User: The target is a zinc ribbon domain-containing protein from Eubacteriales, possibly just one domain of it, and the binder is a nanobody.

Target: MKGTVYLYEVSHPDYPTVTVPSIGPDSATVEAARRWGVPELWGRLAGYCTVRRGGRAARPRCTRCGREFGTAGQAAGKCPDCLRSEELHRRQMANIRGSDRRPGMRG

Starting nanobody: EVQLVESGGGLVQPGRSLTLSCAASGFTVSGYVMGWYRQAPGKQRELVAAIYRSVTYVADSVKGRFTISRDNAKNSIYLQMNSLRPEDTALYYCAAYDHRTRKDYWGQGTQVTVSS

Predicted structure:
Amino acid sequence: MKGTVYLYEVSHPDYPTVTVPSIGPDSATVEAARRWGVPELWGRLAGYCTVRRGGRAARPRCTRCGREFGTAGQAAGKCPDCLRSEELHRRQMANIRGSDRRPGMRG
Amino acid sequence: EVQLVESGGGLVQPGRSLTLSCAASGFTVSGYVMGWYRQAPGKQRELVAAIYRSVTYVADSVKGRFTISRDNAKNSIYLQMNSLRPEDTALYYCAAYDHRTRKDYWGQGTQVTVSS
């Protein structure tokens, strides 16, 4: 079952403190181990982690259009609409070079 | 005395399934980091899956095919292995890690062989 996604601050004596989105403090330690590049060591690290819950994770904002998209804690990037627009533009530019397709096309 | 006893290994054809079991004694599995490791001939031992409290880890090489679980009433952990491939052939070990004392405990291993 999905839970509310919070930002968790995860500390460990041997690794830099990281902030990760997660549905719980135990799951946050898994994400921290991945962030540290050692997901296979999670089991050895988890008992030494200190986890502090922060605020709710925000939905990301599209790096192109600025609008919120996706689910809370989802990685930043371009929203699906902007990704589709870029792909369409790319196809249109390729078409202009060698196409006889016509203006009846519109969005 | 801490003991871990694996069972469920065997010879199976590619695409089939196996369930490995690990019965623990001398400690309560819910208090430890429990895991499955495997070692194929000529290769380094690798972590396959681990479980601690309510969270699991599964190595990328077996994600989507293997699932670890824990039964606290039977003081046991399991590895469900689906869609087995020849490269899953290895000696599989149950392991427990006590983060308070930093000690590992290992079973004797159970052989899984995936072959026509």

Where is the site?

Advisor: It is a helical surface that includes target D26, S27, V30 and most of P39 to Y48. All structures and effects on binding here are computed predictions, not measurements. Numbering is sequential along each chain, without an antibody scheme. Each mutant is compared with the parent, the best design so far.

User: What do I51→N and T56→S do together in the binder's CDR2?

Advisor: I51 only grazes target W42, and T56 has no consistent contact. Predicted affinity increases, so this mutant becomes the parent. N51 still grazes W42, S56 brushes target V30 and W42, and binder H99 gains a hydrogen bond to the backbone of target G47. The benefit may be indirect, and neither edit can be credited alone.

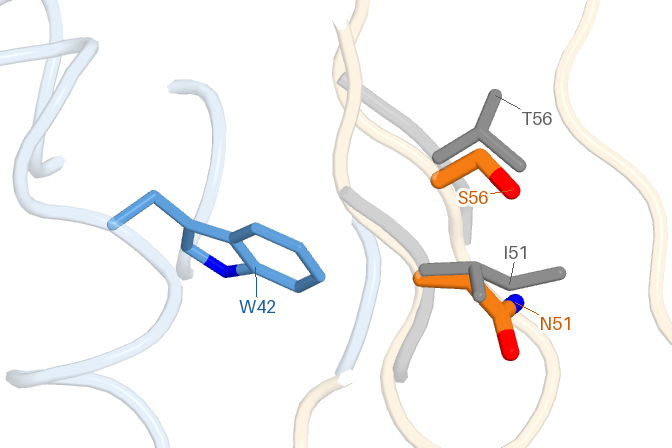
Binder edits I51→N and T56→S beside target W42, with old side chains gray, new ones orange and target residues blue. These views use one predicted model apiece and draw its polar contacts as dashes; the discussion ignores those that don't recur across predictions.

User: What about Y97→F in CDR3?

Advisor: Y97 rests against target R44. Predicted affinity decreases sharply, and the parent stays. No reliable binding pose emerges. The hydroxyl may matter in this parent, though the contacts do not show why.

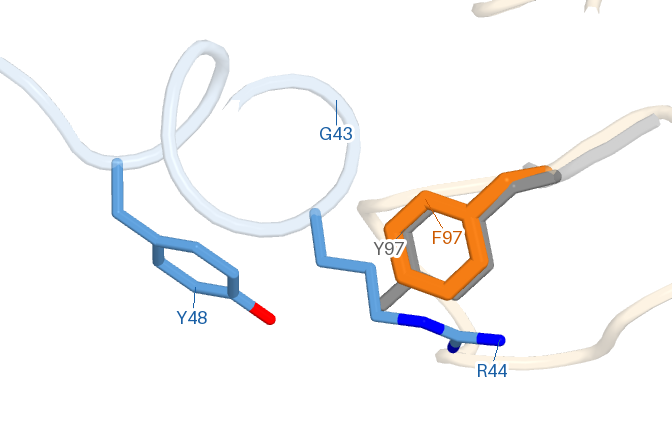
Y97→F with target G43, R44 and Y48.

User: And A50→M in CDR2?

Advisor: A50 lies against target W42. The edit increases predicted affinity and is carried forward. M50 keeps that contact and also reaches target G43, so the longer nonpolar chain probably fills space that alanine leaves empty.

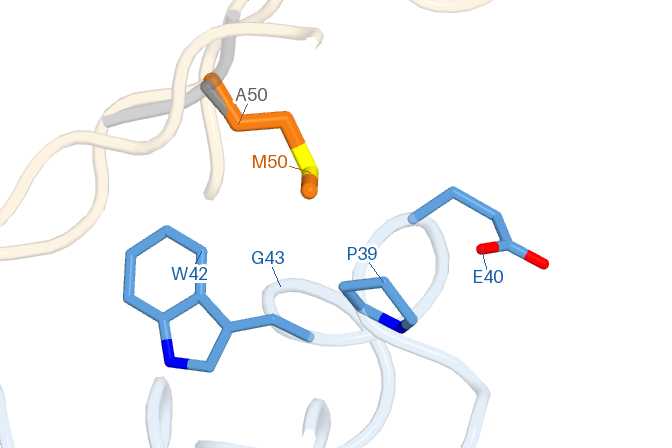
A50→M with target P39, E40, W42 and G43.

User: What happens with M50→V, Y52→H, S56→V and H99→I?

Advisor: M50 contacts target W42 and G43, Y52 meets W42 and A46, and S56 grazes W42. In CDR3, H99 sits against target G47 and Y48, hydrogen-bonds to the backbone of G43, R44 and G47, and makes a backbone hydrogen bond with Y48. There is a large decrease in predicted affinity, and the edits are dropped. The pose is uncertain. Isoleucine cannot supply histidine's side-chain hydrogen bonds, but any of the edits could contribute.

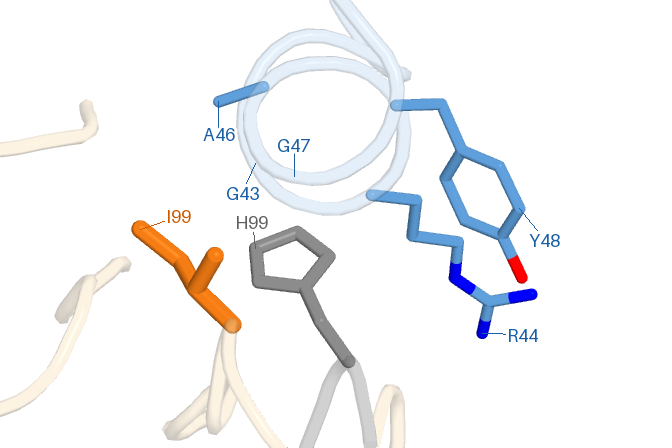
H99→I with target G43, R44, G47 and Y48.

User: How does V55→W fare?

Advisor: V55, in CDR2, nestles against target D26, S27 and W42. Predicted affinity decreases steeply, so valine stays. The mutant cannot be placed reliably, plausibly because an indole ring is too large for this space.

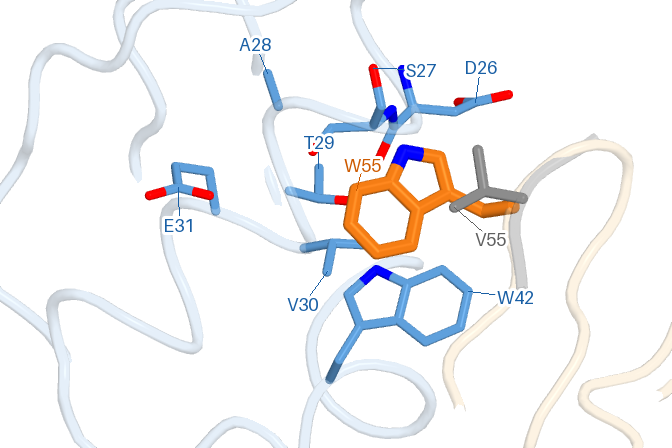
V55→W laid onto the parent's pose, near target D26, S27, V30 and W42.

User: And Y57→K?

Advisor: Y57, also in CDR2, leans on target P39 and W42. With lysine, predicted affinity decreases greatly, and the parent is retained. No convincing complex forms. Proline and tryptophan rings probably suit an aromatic partner better than a flexible, charged one.

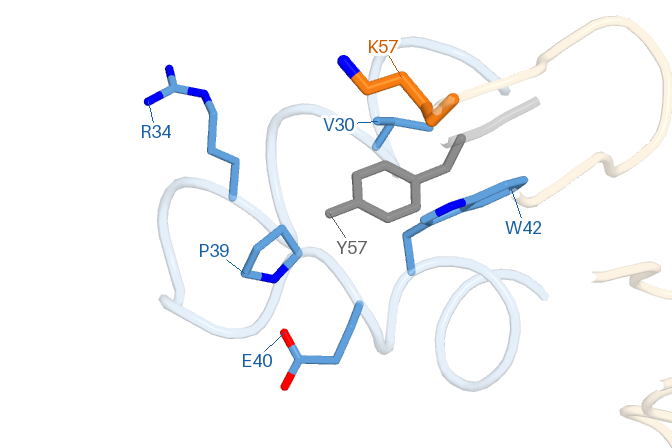
Y57→K with target R34, P39, E40 and W42.

User: What about V33→N, S54→Y, Y57→M and Y97→Q?

Advisor: V33, in CDR1, touches target G43, S54 brushes D26, and Y57 meets P39 and W42. Y97 rests on target R44 and, in this parent, hydrogen-bonds to Y48. Predicted affinity decreases heavily, and none is kept. The binding mode is unresolved. Losing two aromatic contacts may hurt, though the edits cannot be separated.

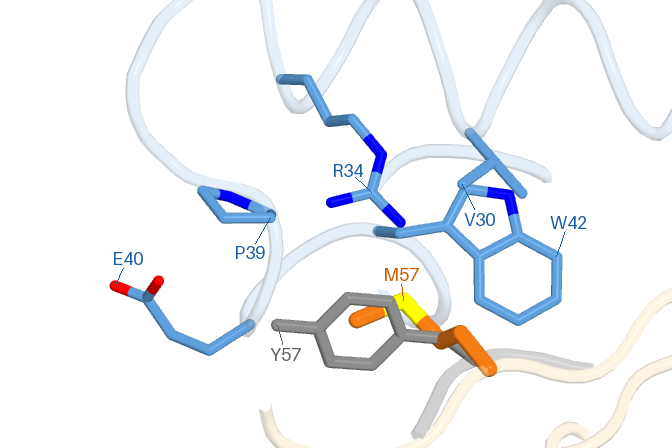
Y57→M laid onto the parent's pose, near target V30, P39 and W42.

User: And Y97→Q paired with H99→V?

Advisor: Both original residues engage target Y48, with Y97 also on R44 and H99 bonding to the nearby target backbone. The pair brings a large decrease in predicted affinity and is discarded. There is no dependable pose, perhaps because CDR3 loses both flat rings from this patch.

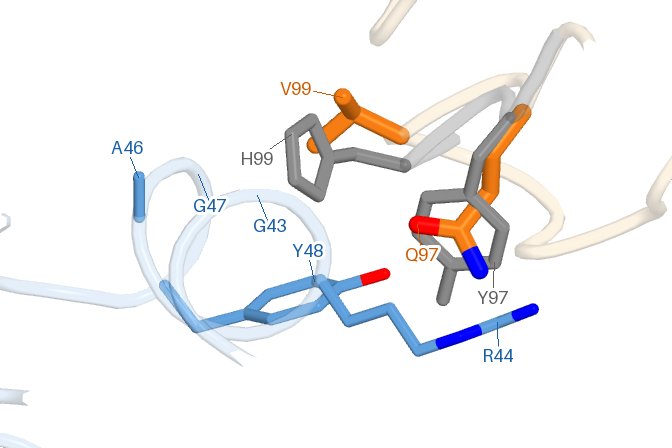
Y97→Q and H99→V laid onto the parent's pose, near target R44, G47 and Y48.

User: What does Y97→L do alone?

Advisor: It replaces the ring that spans target R44 and Y48. Predicted affinity decreases sharply, so tyrosine remains. The mutant has no trustworthy placement. Branched leucine may be a poor substitute for a flat face against arginine, and it also lacks the hydroxyl.

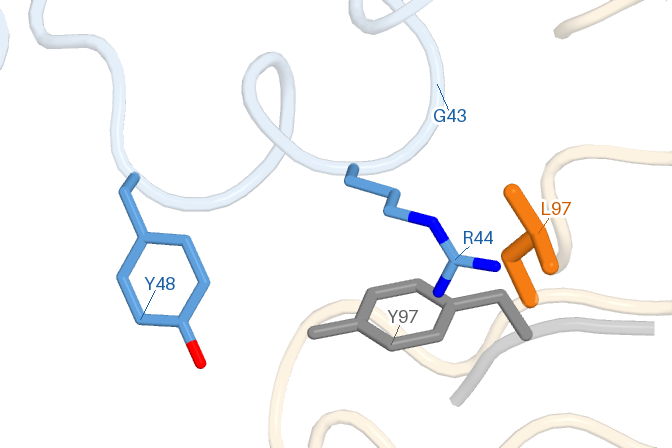
Y97→L with target G43, R44 and Y48.

User: How about N51→S, S56→G, Y97→F and H99→G?

Advisor: N51 and S56 only skim target W42, while Y97 and H99 engage the stretch from target G43 to Y48. Predicted affinity decreases greatly, leaving the parent in place. No clear pose results. The glycines may loosen the loops, and one removes histidine's contacts, but no single cause is isolated.

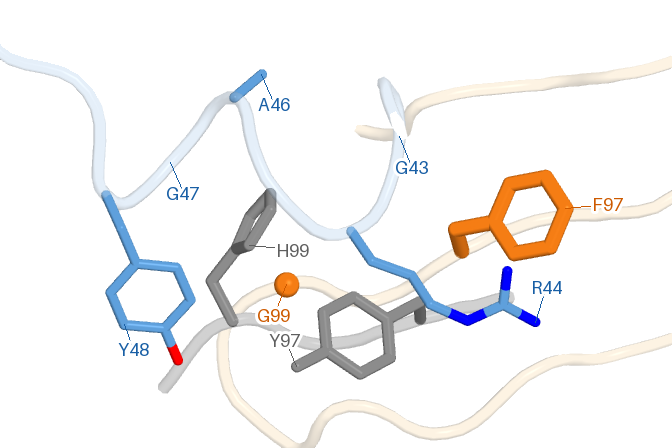
H99→G and Y97→F with target G43, R44, G47 and Y48.

User: And M50→K, S56→I, Y57→M and D104→Y?

Advisor: M50 and Y57 press against target W42, S56 grazes it, and D104 in CDR3 forms a salt bridge with target R44. This set strongly decreases predicted affinity and is dropped. The complex is uncertain. Putting charge beside tryptophan and removing the salt bridge are both plausible costs.

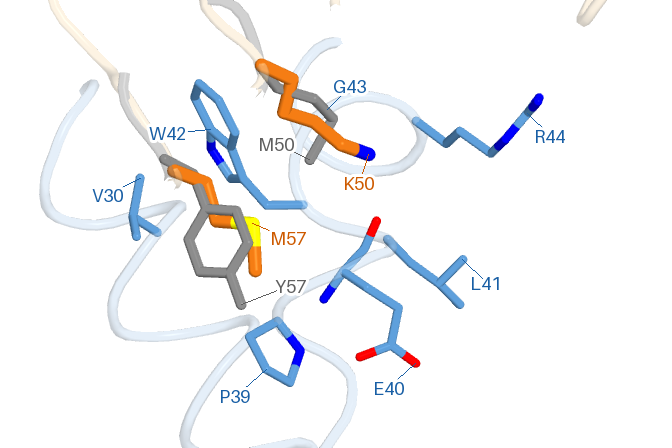
M50→K and Y57→M laid onto the parent's pose, near target P39, W42 and G43.

User: What about R102→Y?

Advisor: R102, in CDR3, lies against target Y48. Predicted affinity decreases steeply, so the edit is not kept. No reliable pose is found. A rigid, bulky ring may fit poorly here, though that contact alone does not explain so large a loss.

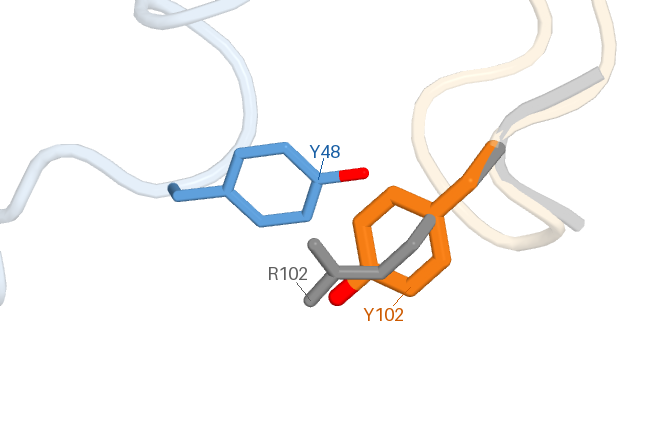
R102→Y laid onto the parent's pose, beside target Y48.

User: And V55→A?

Advisor: V55 touches target D26, S27 and W42. Predicted affinity increases, making this the new parent. A55 keeps those contacts, while neighboring binder S54 gains hydrogen bonds to D26, including a backbone one. The smaller residue probably lets the loop settle closer. Elsewhere, binder R102 gains a hydrogen bond to target Y48 as Y97 loses its own, and H99 loses its bonds to the target backbone at G43 and R44.

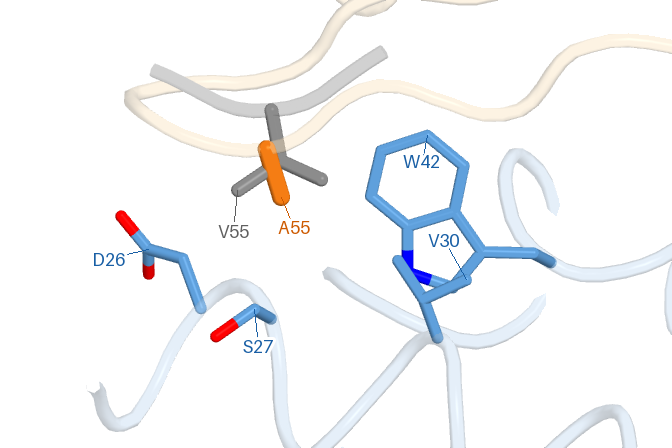
V55→A with target D26, S27, V30 and W42.

User: What do S56→Y and D104→R do?

Advisor: S56 brushes target V30 and W42, and D104 pairs with target R44. A large decrease in predicted affinity follows, and the parent stands. The pose is unresolved. Reversing the charge probably turns attraction to R44 into repulsion, although the tyrosine's bulk may also matter.

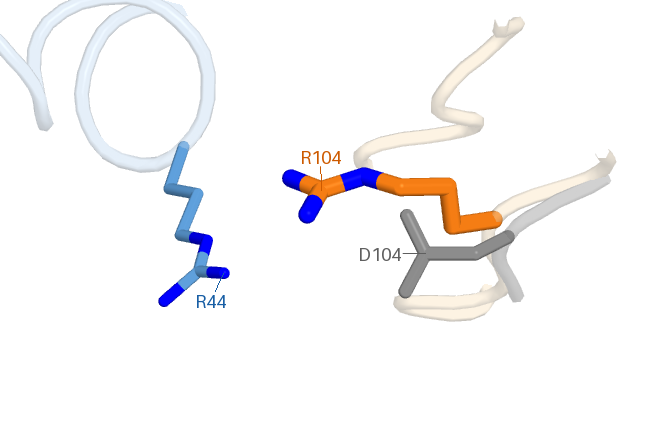
D104→R beside target R44.

User: How about V33→S, N51→I, Y97→F and R102→A?

Advisor: V33 touches target G43, N51 grazes W42, Y97 rests on R44, and R102 hydrogen-bonds to Y48. Together the edits increase predicted affinity, and all are carried forward.

S33 adds a hydrogen bond to the backbone of target G43, and F97 meets both R44 and Y48. The restored I51 only skims target W42, as A102 does Y48. Binder Y52 reaches target G47, and H99 gains bonds to the G43 and G47 backbone. Binder M50, A55 and Y57 lose contact with target G43, S27 and E40, respectively.

Y97→F was costly alone, so its effect seems to depend on its surroundings. Serine's new bond may help, but no edit is isolated.

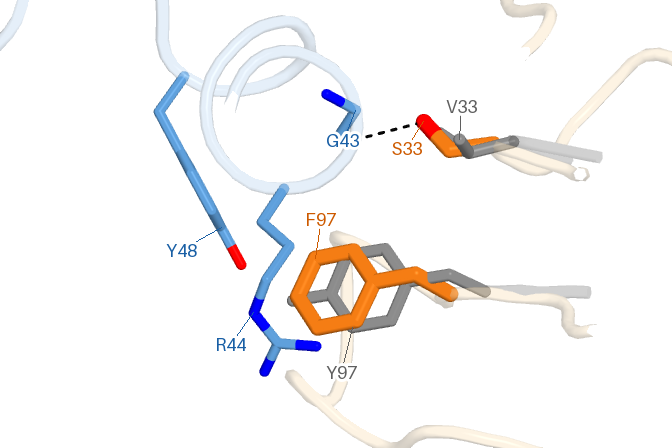
Y97→F and V33→S with target G43, R44 and Y48.

User: And S54→D?

Advisor: S54 sits against target D26 and hydrogen-bonds to it. Predicted affinity is essentially unchanged, so the parent keeps serine. D54 retains the packing and the backbone hydrogen bond but brings like charges together. That bond may matter more than the side chain's identity.

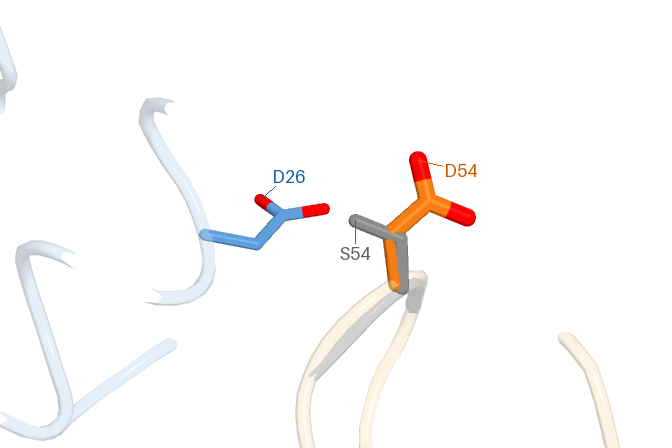
S54→D beside target D26.

User: What about S33→Y, S54→M, S56→F and H99→F?

Advisor: S33 bonds to target G43, S54 to D26, and H99 to G43, G47 and Y48, while S56 brushes V30 and W42. Predicted affinity decreases sharply, and the parent stays. Y33 contacts target W42, G43 and A46, M54 merely grazes S27, and F56 remains peripheral. F99 keeps its contact with target G47 and its backbone bond with Y48. Binder Y52 shifts from target A46 and G47 to D26. The added bulk probably fails to repay the lost hydrogen bonds.

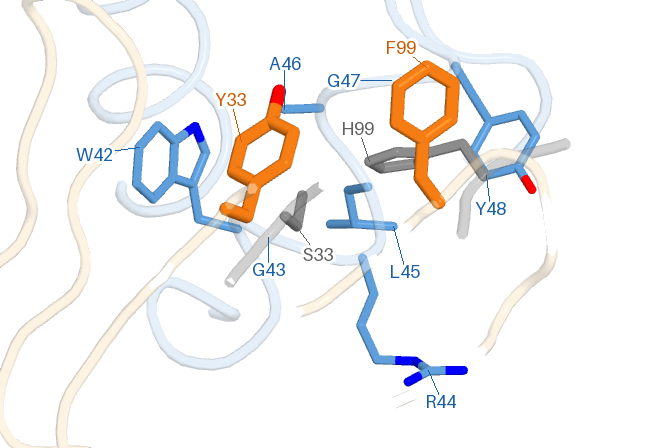
H99→F and S33→Y with target W42, G43, A46, G47 and Y48.

User: Which design is best overall?

Advisor: It carries V33→S, A50→M, V55→A, T56→S, Y97→F and R102→A, with a large increase in predicted affinity over the start.

Final nanobody: EVQLVESGGGLVQPGRSLTLSCAASGFTVSGYSMGWYRQAPGKQRELVAMIYRSASYVADSVKGRFTISRDNAKNSIYLQMNSLRPEDTALYYCAAFDHRTAKDYWGQGTQVTVSS

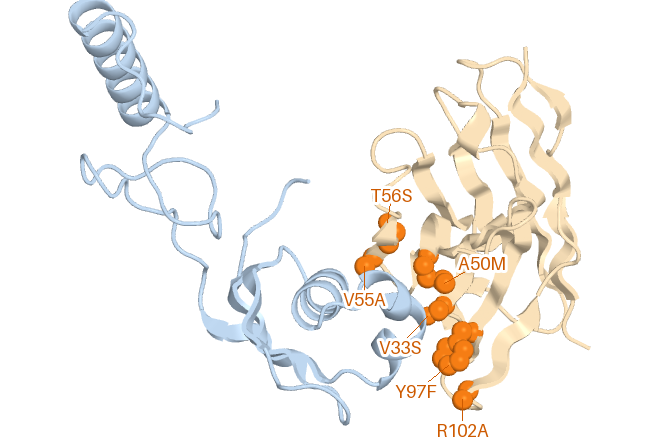
The whole final complex, with the target pale blue, the binder pale orange and side chains that differ from the start as orange spheres.

User: What does this target want from a binder?

Advisor: The predictions favor nonpolar and aromatic cover for target W42 from binder M50, Y52 and Y57, with a small residue at 55. At target D26, they favor a salt bridge from binder R53, which is never varied, and a backbone hydrogen bond from position 54. The target backbone at G43 and G47 suits hydrogen-bonding side chains such as binder S33 and H99. Target R44 suits an acid at binder 104 and an aromatic ring at 97, where the choice of tyrosine or phenylalanine depends on context.

The predictions disfavor binder tryptophan at 55, lysine at 57, leucine at 97 and tyrosine at 102. Replacing binder H99 or D104 also looks risky, although that evidence comes only from combined edits.